User: An arginine on a helix of my target, an HMA domain-containing protein from Heyndrickxia, hydrogen-bonds to the backbone of a nanobody's CDR1 loop.

Target: MENMTVYAKNATDPSQIQLIEHELKKMDGIERVLSDTNDGEIKIEFNPGQLTQREIITKMEELNVHLILEE

Starting nanobody: QVQLVETGGGLVQAGGSLRLSCAASGSTESVLLWGWFRQAPGKEREFVATILFTGSLTYYADSVKGRFTISRDNGKNMVYLQMHSLKPEDTAIYYCAARVGLRTRRPEYYNYWGQGTQVTVSS

Computed backbone of the complex, before any changes:
């Protein structure tokens, strides 16, 4: 299992977070998705044998997640 | 391993334009961020611009915002830095960099580096 953390502009809205979490959890290889509405943080636990960071990021953009790159 | 080769540096007058290219080869499928950094004599290497592997997201240092554009070619492992309105302060060696992660601005986060290309802006 590996973890990745991303931040998103639109991950502070509870209805958007519910959609994002629901759709990500459908992906084979996603174990957990944890969101923090205070800062738009999304933590993703996944199996690297099934799913890559590139695939997860691509899916997030398909779901209209507005990613923010951490400094 | 990822190999990066910069081209397009040179001498240009202030107010001029220049386009830098970075050719990437090797195991590029793990790269999440492509970036440009620069280093002037006697100064630390500083962040210029970065682009997400999808091309959808870009970040710029305040000193270059509005003048420089980072881009990539989807059909090729190429990253570009289009520079306009060049100033003598832009004189530096420009480095292409690649990262297998999402932290963007500090050079120590980048896993792979090119050898650099010189840009000299005369007044």
């Amino acid at each position: 299992m590996e973890n990745m953390t991303v931040y998103a502009k639109n991950a502070t809205d509870p209805s958007q977070i519910q959609l994002i979490e629901h759709e990500l959890k459908k992906m084979d290889g996603i174990e957990r998705v944890l969101s923090d509405t205070n800062d738009g943080e999304i933590k993703i636990e996944f199996n690297p044998g099934q799913l890559t960071q590139r695939e997860i990021i691509t899916k997030m953009e398909e779901l209209n997640v507005h990613l923010i790159l951490e400094e | 391993q990822v190999q990066l080769v910069e081209t397009g540096g040179g001498l240009v007058q202030a107010g001029g334009s220049l386009r830098l290219s970075c050719a990437a080869s090797g195991s590029t499928e793990s790269v999440l961020l492509w970036g440009w950094f620069r280093q002037a004599p006697g100064k630390e290497r500083e962040f210029v611009a970065t682009i997400l592997f999808t091309g959808s997201l870009t970040y710029y240092a305040d000193s270059v915002k509005g003048r420089f554009t980072i881009s990539r070619d989807n059909g090729k492992n190429m990253v570009y830095l289009q520079m306009h309105s060049l100033k003598p302060e832009d004189t530096a060696i420009y480095y292409c960099a690649a990262r297998v992660g999402l932290r963007t601005r500090r050079p120590e986060y980048y896993n792979y580096w090119g050898q650099g290309t010189q840009v000299t802006v005369s007044s």

What else forms the interface?

Advisor: All structures and binding effects here are computed, not measured. Numbering is sequential along each chain, without an antibody scheme.

That arginine is target Arg54. It and its neighbours Gln53 and Ile57 form a patch covered by binder Leu32 and Phe53. Binder Thr54 and Ser56, in CDR2, hydrogen-bond to target Glu61, while CDR3 follows the target's tail, Leu69 to Glu71. Each variant mutates the working design, the best nanobody so far.

User: I claim that proline in place of both Leu32 and Phe53, with valine in place of Thr104, improves binding. Do you agree?

Advisor: No, predicted binding is far worse. No reliable pose emerges. The prolines probably sacrifice packing on target Arg54 and Ile57, and may distort their loops.

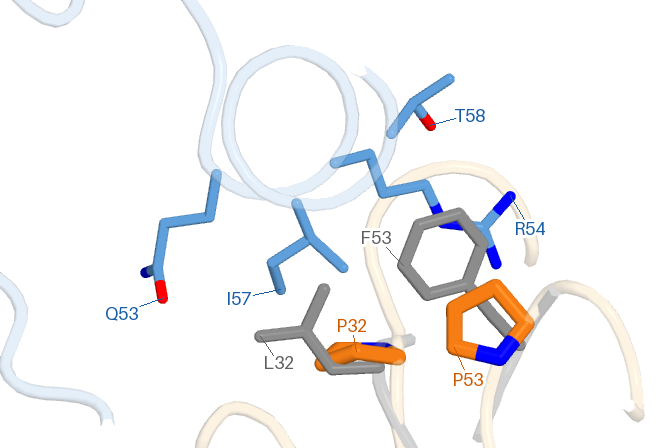
Prolines in place of Leu32 and Phe53 are overlaid on the earlier pose near target Arg54 and Ile57, with old side chains gray, new ones orange and target residues blue. The close-ups each come from a single predicted structure, whose polar contacts are dashed; the text counts only contacts that most of the models share.

User: Do tryptophan in place of Val31, histidine in place of Phe53 and serine in place of Arg105 weaken or strengthen the association?

Advisor: They weaken it in the prediction. Trp31 keeps the backbone bond to target Arg54, but His53 loses target Ile57, and Ser105 offers target Glu71 a hydrogen bond instead of a salt bridge.

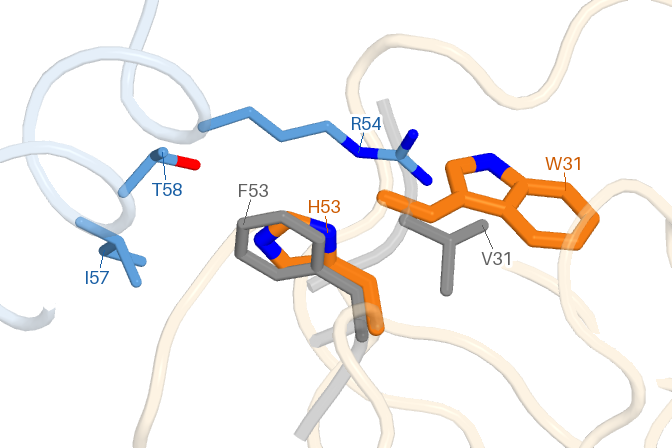
Histidine in place of Phe53 and tryptophan in place of Val31 appear near target Arg54 and Ile57.

User: Would valine in place of Thr54 and lysine in place of Leu102 be worth keeping?

Advisor: No, computed binding declines sharply, with no dependable pose. Valine cannot make threonine's hydrogen bond to target Glu61, and lysine would bring charge against nonpolar target Val6 and Ile57.

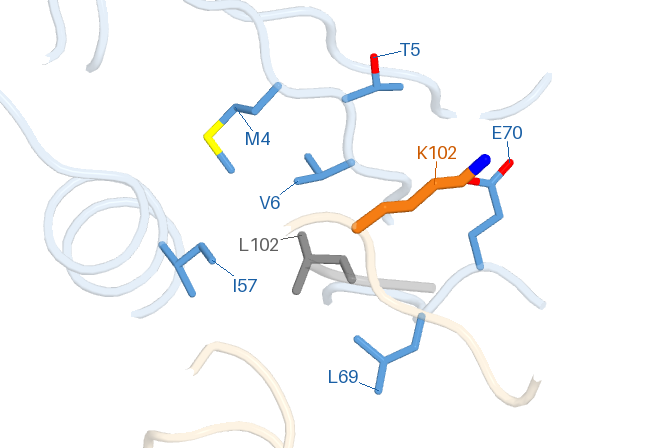
Lysine in place of Leu102 is overlaid on the earlier pose near target Val6, Ile57 and Leu69.

User: Valine in place of Leu32 and methionine in place of Leu57 make a better binder: agree or disagree?

Advisor: Disagree; it is predicted to bind worse. Methionine preserves CDR2's packing on target Leu67 and Leu69, but the shorter valine hardly reaches the helix, the likelier cause.

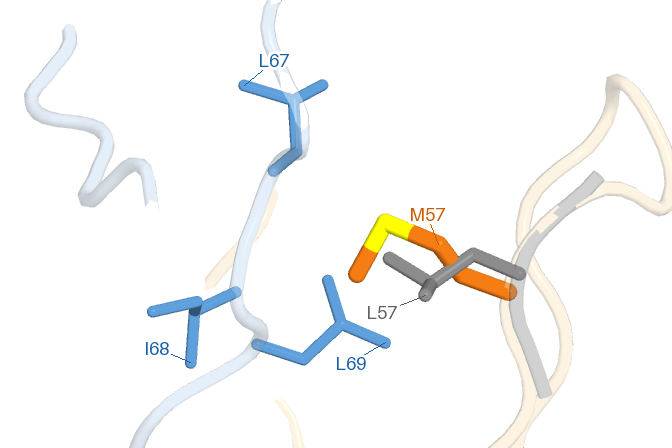
Methionine in place of Leu57 appears beside target Leu67 and Leu69.

User: Is binding weaker or stronger with serine in place of both Thr28 and Leu32, and isoleucine in place of Leu57?

Advisor: Weaker, as modelled. Isoleucine keeps leucine's contacts, but Ser28 loses the backbone bond to target Arg54 and Ser32 only grazes the helix. Binder Arg103 also loses its salt bridge to target Glu70.

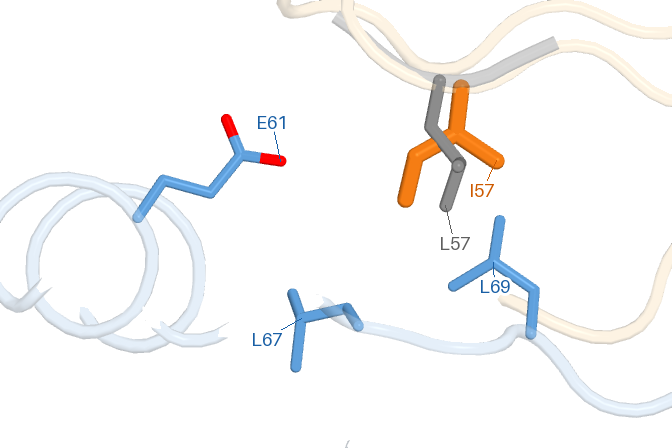
Isoleucine in place of Leu57 appears beside target Leu67 and Leu69.

User: Should I adopt arginine in place of both Leu32 and Tyr59, with isoleucine in place of Leu52?

Advisor: No, predicted binding falls steeply and the pose is uncertain. Leu52 had little contact, so I suspect the charges introduced where Leu32 covered the helix and Tyr59 met target Leu69.

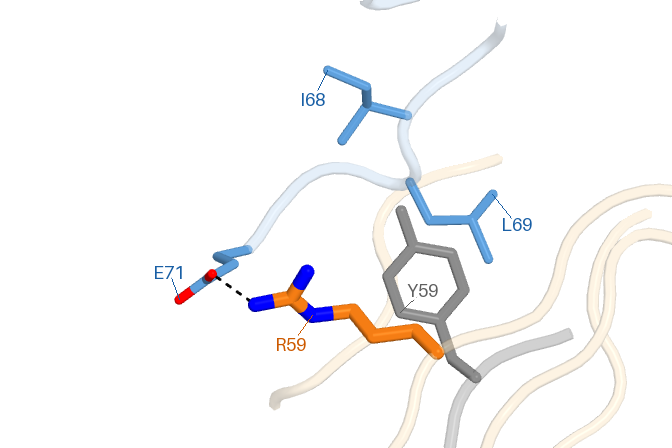
Arginine in place of Tyr59 is shown with target Leu69 and Glu71.

User: Suppose I say tyrosine in place of Leu52 and glycine in place of Arg105 improve binding.

Advisor: I disagree; predicted binding is far worse, without a convincing pose. Glycine removes the salt bridge to target Glu71, and tyrosine may crowd the space near target Ile57 and Glu61.

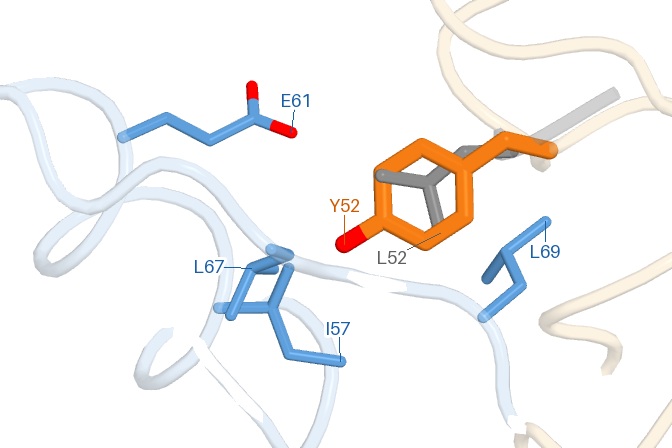
Tyrosine in place of Leu52 is shown with target Ile57 and Glu61.

User: Do leucine in place of Thr54, alanine in place of Ser56 and isoleucine in place of Tyr109 loosen or tighten binding?

Advisor: They are predicted to loosen it greatly, leaving the pose unresolved. Both hydroxyls that bonded to target Glu61 disappear, which probably matters more than Tyr109's faint contact with the tail.

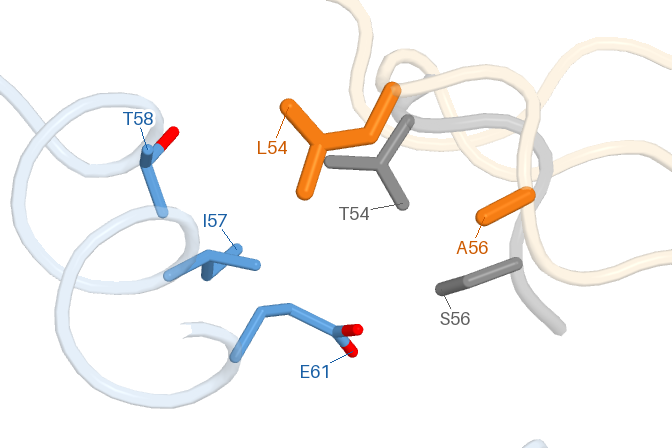
Leucine in place of Thr54 and alanine in place of Ser56 appear near target Glu61.

User: Are leucine in place of Val31, tyrosine in place of Phe53 and leucine in place of Arg105 worth adopting?

Advisor: No, computed binding is much poorer, with no trustworthy pose. Leucine cannot pair with target Glu71's charge, and tyrosine's hydroxyl may fit poorly against the helix.

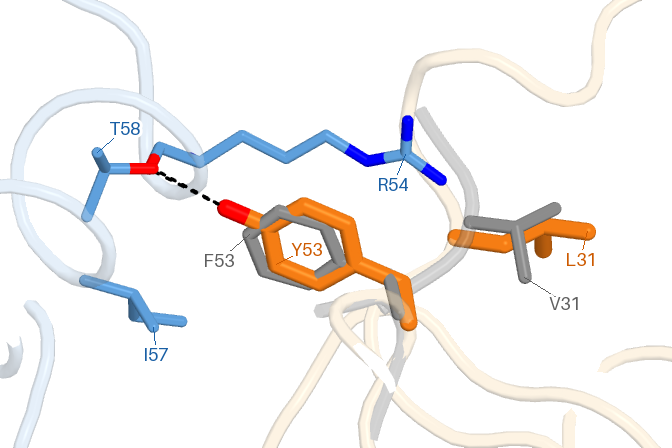
Tyrosine in place of Phe53 and leucine in place of Val31 appear near target Arg54 and Ile57.

User: Threonine in place of Trp34 and valine in place of Thr104 make a better binder. Agree or disagree?

Advisor: Agree, it is predicted to bind better and becomes the working design. Val104 keeps the packing on target Leu69 and backbone pairing with target Glu70, losing only its hydroxyl's bond. Binder Tyr59 shifts from target Leu69 to Glu71. Position 34 has no steady contact before or after, so the contacts leave the gain unexplained.

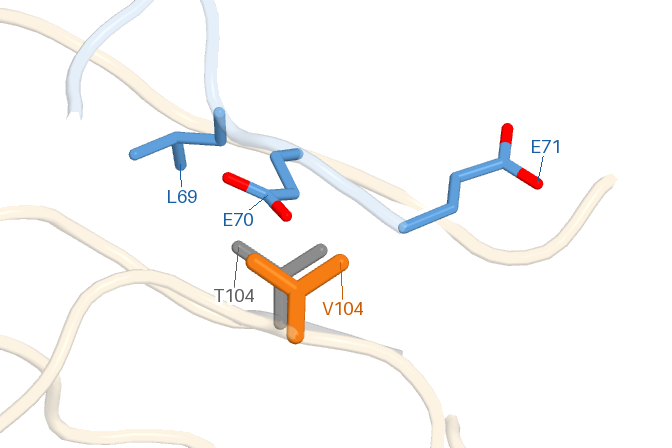
Valine in place of Thr104 appears beside target Leu69 and Glu70.

User: Do phenylalanine in place of Leu32, valine in place of Thr50 and asparagine in place of Arg105 weaken or strengthen binding?

Advisor: They weaken predicted binding severely, and no clear pose remains. Thr50 only brushed target Leu69. Likelier causes are an oversized ring against the helix and the lost salt bridge to target Glu71.

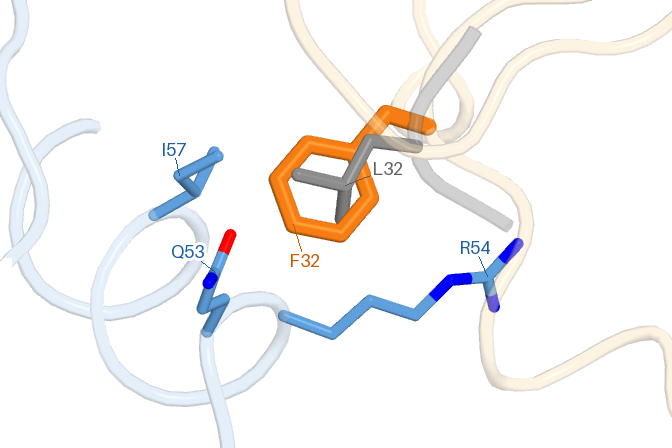
Phenylalanine in place of Leu32 is shown with target Gln53, Arg54 and Ile57.

User: Would you keep asparagine in place of Phe53 and proline in place of Thr54?

Advisor: No, modelled binding drops sharply. Asn53 loses target Ile57, and although proline rests against the helix, neither it nor binder Ser56 hydrogen-bonds to target Glu61.

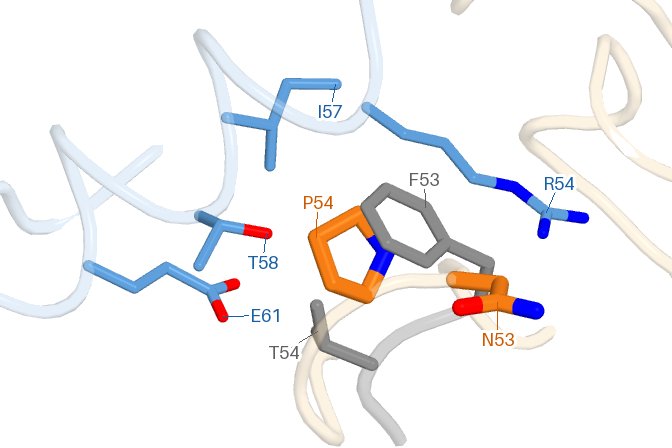
Asparagine in place of Phe53 and proline in place of Thr54 appear near target Ile57 and Glu61.

User: My claim is that serine in place of binder Thr58, glycine in place of Arg103 and phenylalanine in place of Val104 improve binding. Agreed?

Advisor: Agreed, predicted binding improves, and all three carry forward. The ring spreads across target Leu69, Glu70 and Glu71, plausibly outweighing Arg103's lost salt bridge. Binder Tyr59 returns to target Leu69, and binder Tyr109 bonds to target Glu71's backbone. Ser58 makes no lasting contact.

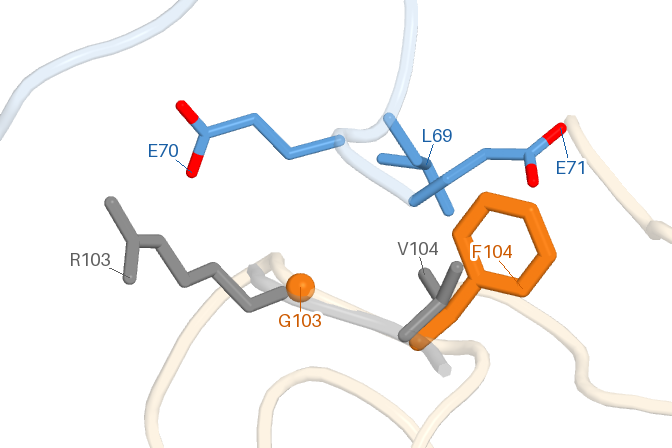
Phenylalanine in place of Val104 and glycine in place of Arg103 appear beside target Leu69, Glu70 and Glu71.

User: Is the association weaker or stronger with isoleucine in place of both Leu33 and Leu57, and valine in place of Thr54?

Advisor: Weaker, by prediction. Valine still touches target Glu61, but the hydrogen bonds from binder positions 54 and 56 vanish, suggesting that shape alone is insufficient. Ile33 also nearly loses target Leu69, while position 57 keeps its contacts.

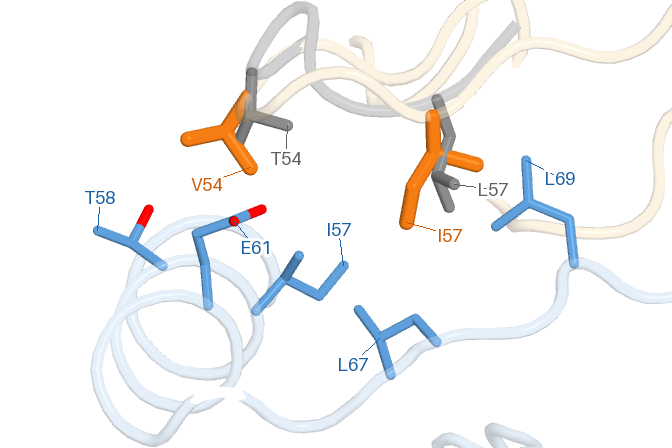
Isoleucine in place of Leu57 and valine in place of Thr54 appear near target Glu61, Leu67 and Leu69.

User: Would aspartate in place of Leu32 and phenylalanine in place of Tyr59 be worth keeping?

Advisor: No, expected binding is far poorer, with no settled pose. Aspartate would put charge beside nonpolar target Ile57, and phenylalanine lacks the hydroxyl that bonded to target Leu69's backbone.

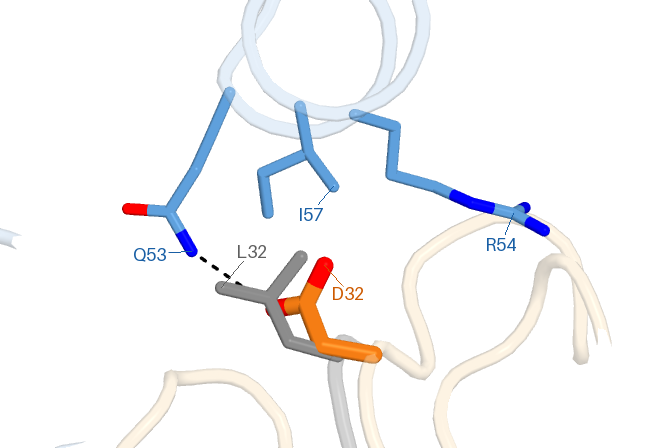
Aspartate in place of Leu32 is shown with target Gln53, Arg54 and Ile57.

User: Glutamate in place of Thr54 and serine in place of Gly103 improve binding: agree or disagree?

Advisor: Disagree; computed binding is far worse. Binder Glu54 bonds to target Thr58 but sits close to target Glu61. Repulsion probably outweighs that bond and the new ones from binder Ser103 and Leu102 to target Glu70.

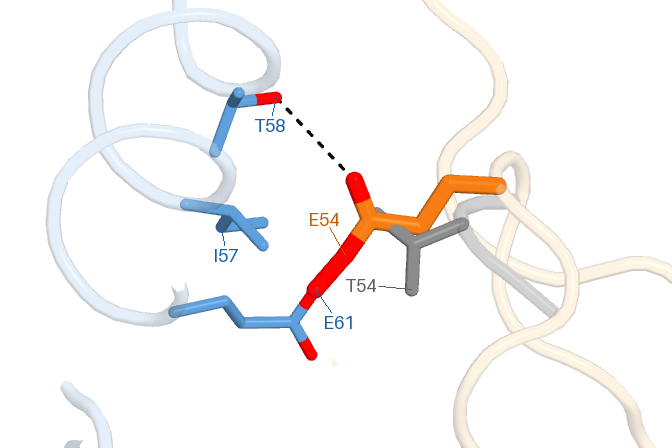
Glutamate in place of Thr54 appears near target Thr58 and Glu61.

User: Does threonine in place of both Val31 and Ser58 weaken or strengthen the association?

Advisor: Neither; predicted binding is about equal, so the working design stays. Position 31 holds target Arg54 through its backbone, which threonine preserves, and binder position 58 still lacks steady contact.

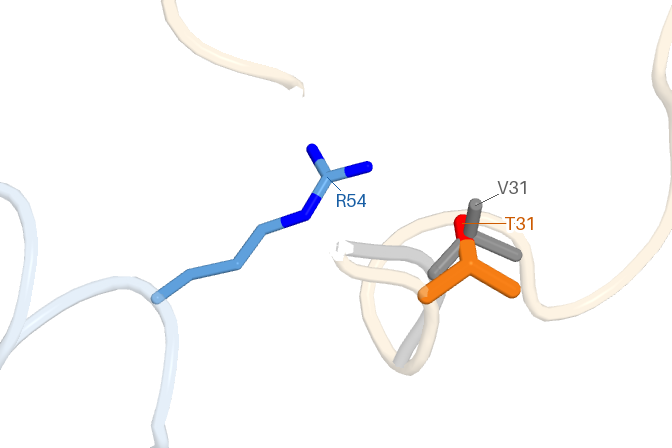
Threonine in place of Val31 appears beside target Arg54.

User: Should I adopt glycine in place of Val31, isoleucine in place of Leu102 and leucine in place of Phe104?

Advisor: No, modelled binding declines greatly. Gly31 keeps its backbone bond, so lost CDR3 packing seems responsible. Ile102 only skims target Val6, Ile57 and Leu69, while Leu104 contacts just target Glu70 and loses the backbone pairing.

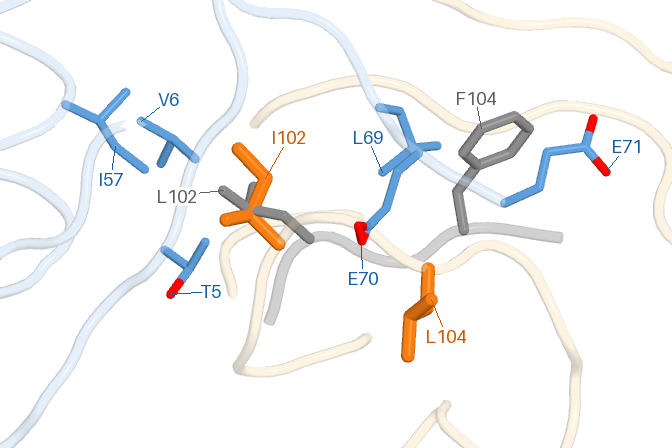
Isoleucine in place of Leu102 and leucine in place of Phe104 appear near target Val6, Ile57, Leu69 and Glu70.

User: Leucine in place of Val100, tyrosine in place of Phe104 and asparagine in place of Tyr109 make a better binder. Do you agree?

Advisor: Yes, it is predicted to bind better, and all three are kept. Tyr104 retains phenylalanine's contacts and adds a hydrogen bond to target Glu71, perhaps compensating as Asn109 lets go of that residue. Position 100 still only grazes target Gln53. No single mutation can take the credit.

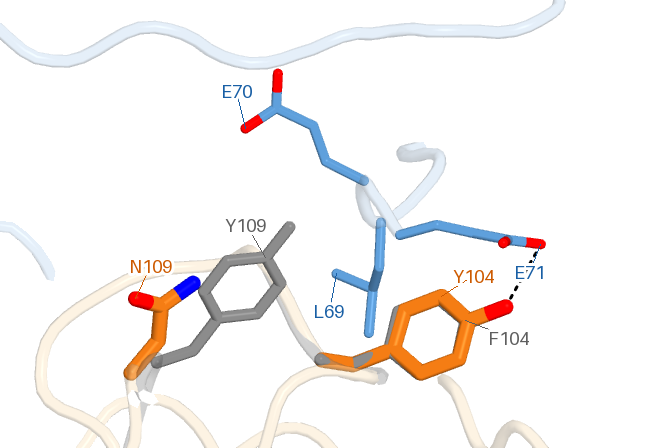
Tyrosine in place of Phe104 and asparagine in place of Tyr109 appear near target Leu69, Glu70 and Glu71.

User: Which design is best overall?

Advisor: That last variant: QVQLVETGGGLVQAGGSLRLSCAASGSTESVLLTGWFRQAPGKEREFVATILFTGSLSYYADSVKGRFTISRDNGKNMVYLQMHSLKPEDTAIYYCAARLGLGYRRPENYNYWGQGTQVTVSS

It carries Thr34, Ser58, Leu100, Gly103, Tyr104 and Asn109. Its predicted binding is far better than the starting nanobody's, with a confidently modelled interface, although framework Arg72 lies near the like charge of target Arg54.

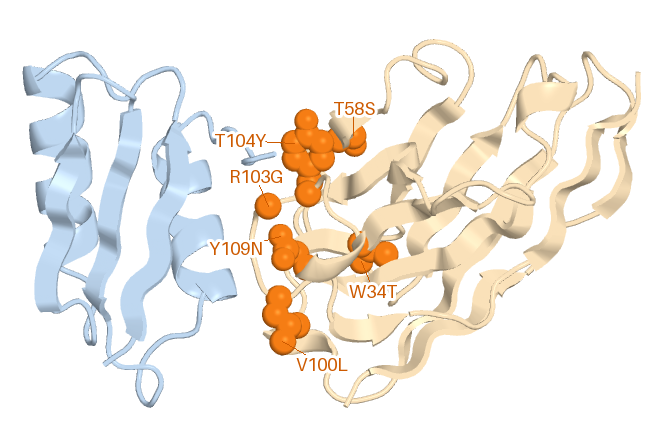
The final complex shows the target in pale blue, the binder in pale orange and the changed side chains as orange spheres.

User: What does this target want from a binder?

Advisor: Around target Arg54 and Ile57, the predictions favor CDR1 backbone hydrogen bonds and closely fitted nonpolar side chains: binder Leu32, Phe53 and Leu102. At target Glu61, they favor small hydroxyl donors, binder Thr54 and Ser56. Along the tail, they favor binder Leu33, Leu57 and Tyr59 around target Leu69, an aromatic ring at 104 with backbone pairing to target Glu70, and binder Arg105 opposite target Glu71.

Because the mutations came in groups, these preferences are inferences. They argue against resizing or charging binder position 32, making 53 more polar, reshaping 102, removing the positive charge at 105, or facing target Glu61 with a nonpolar or acidic side chain at 54.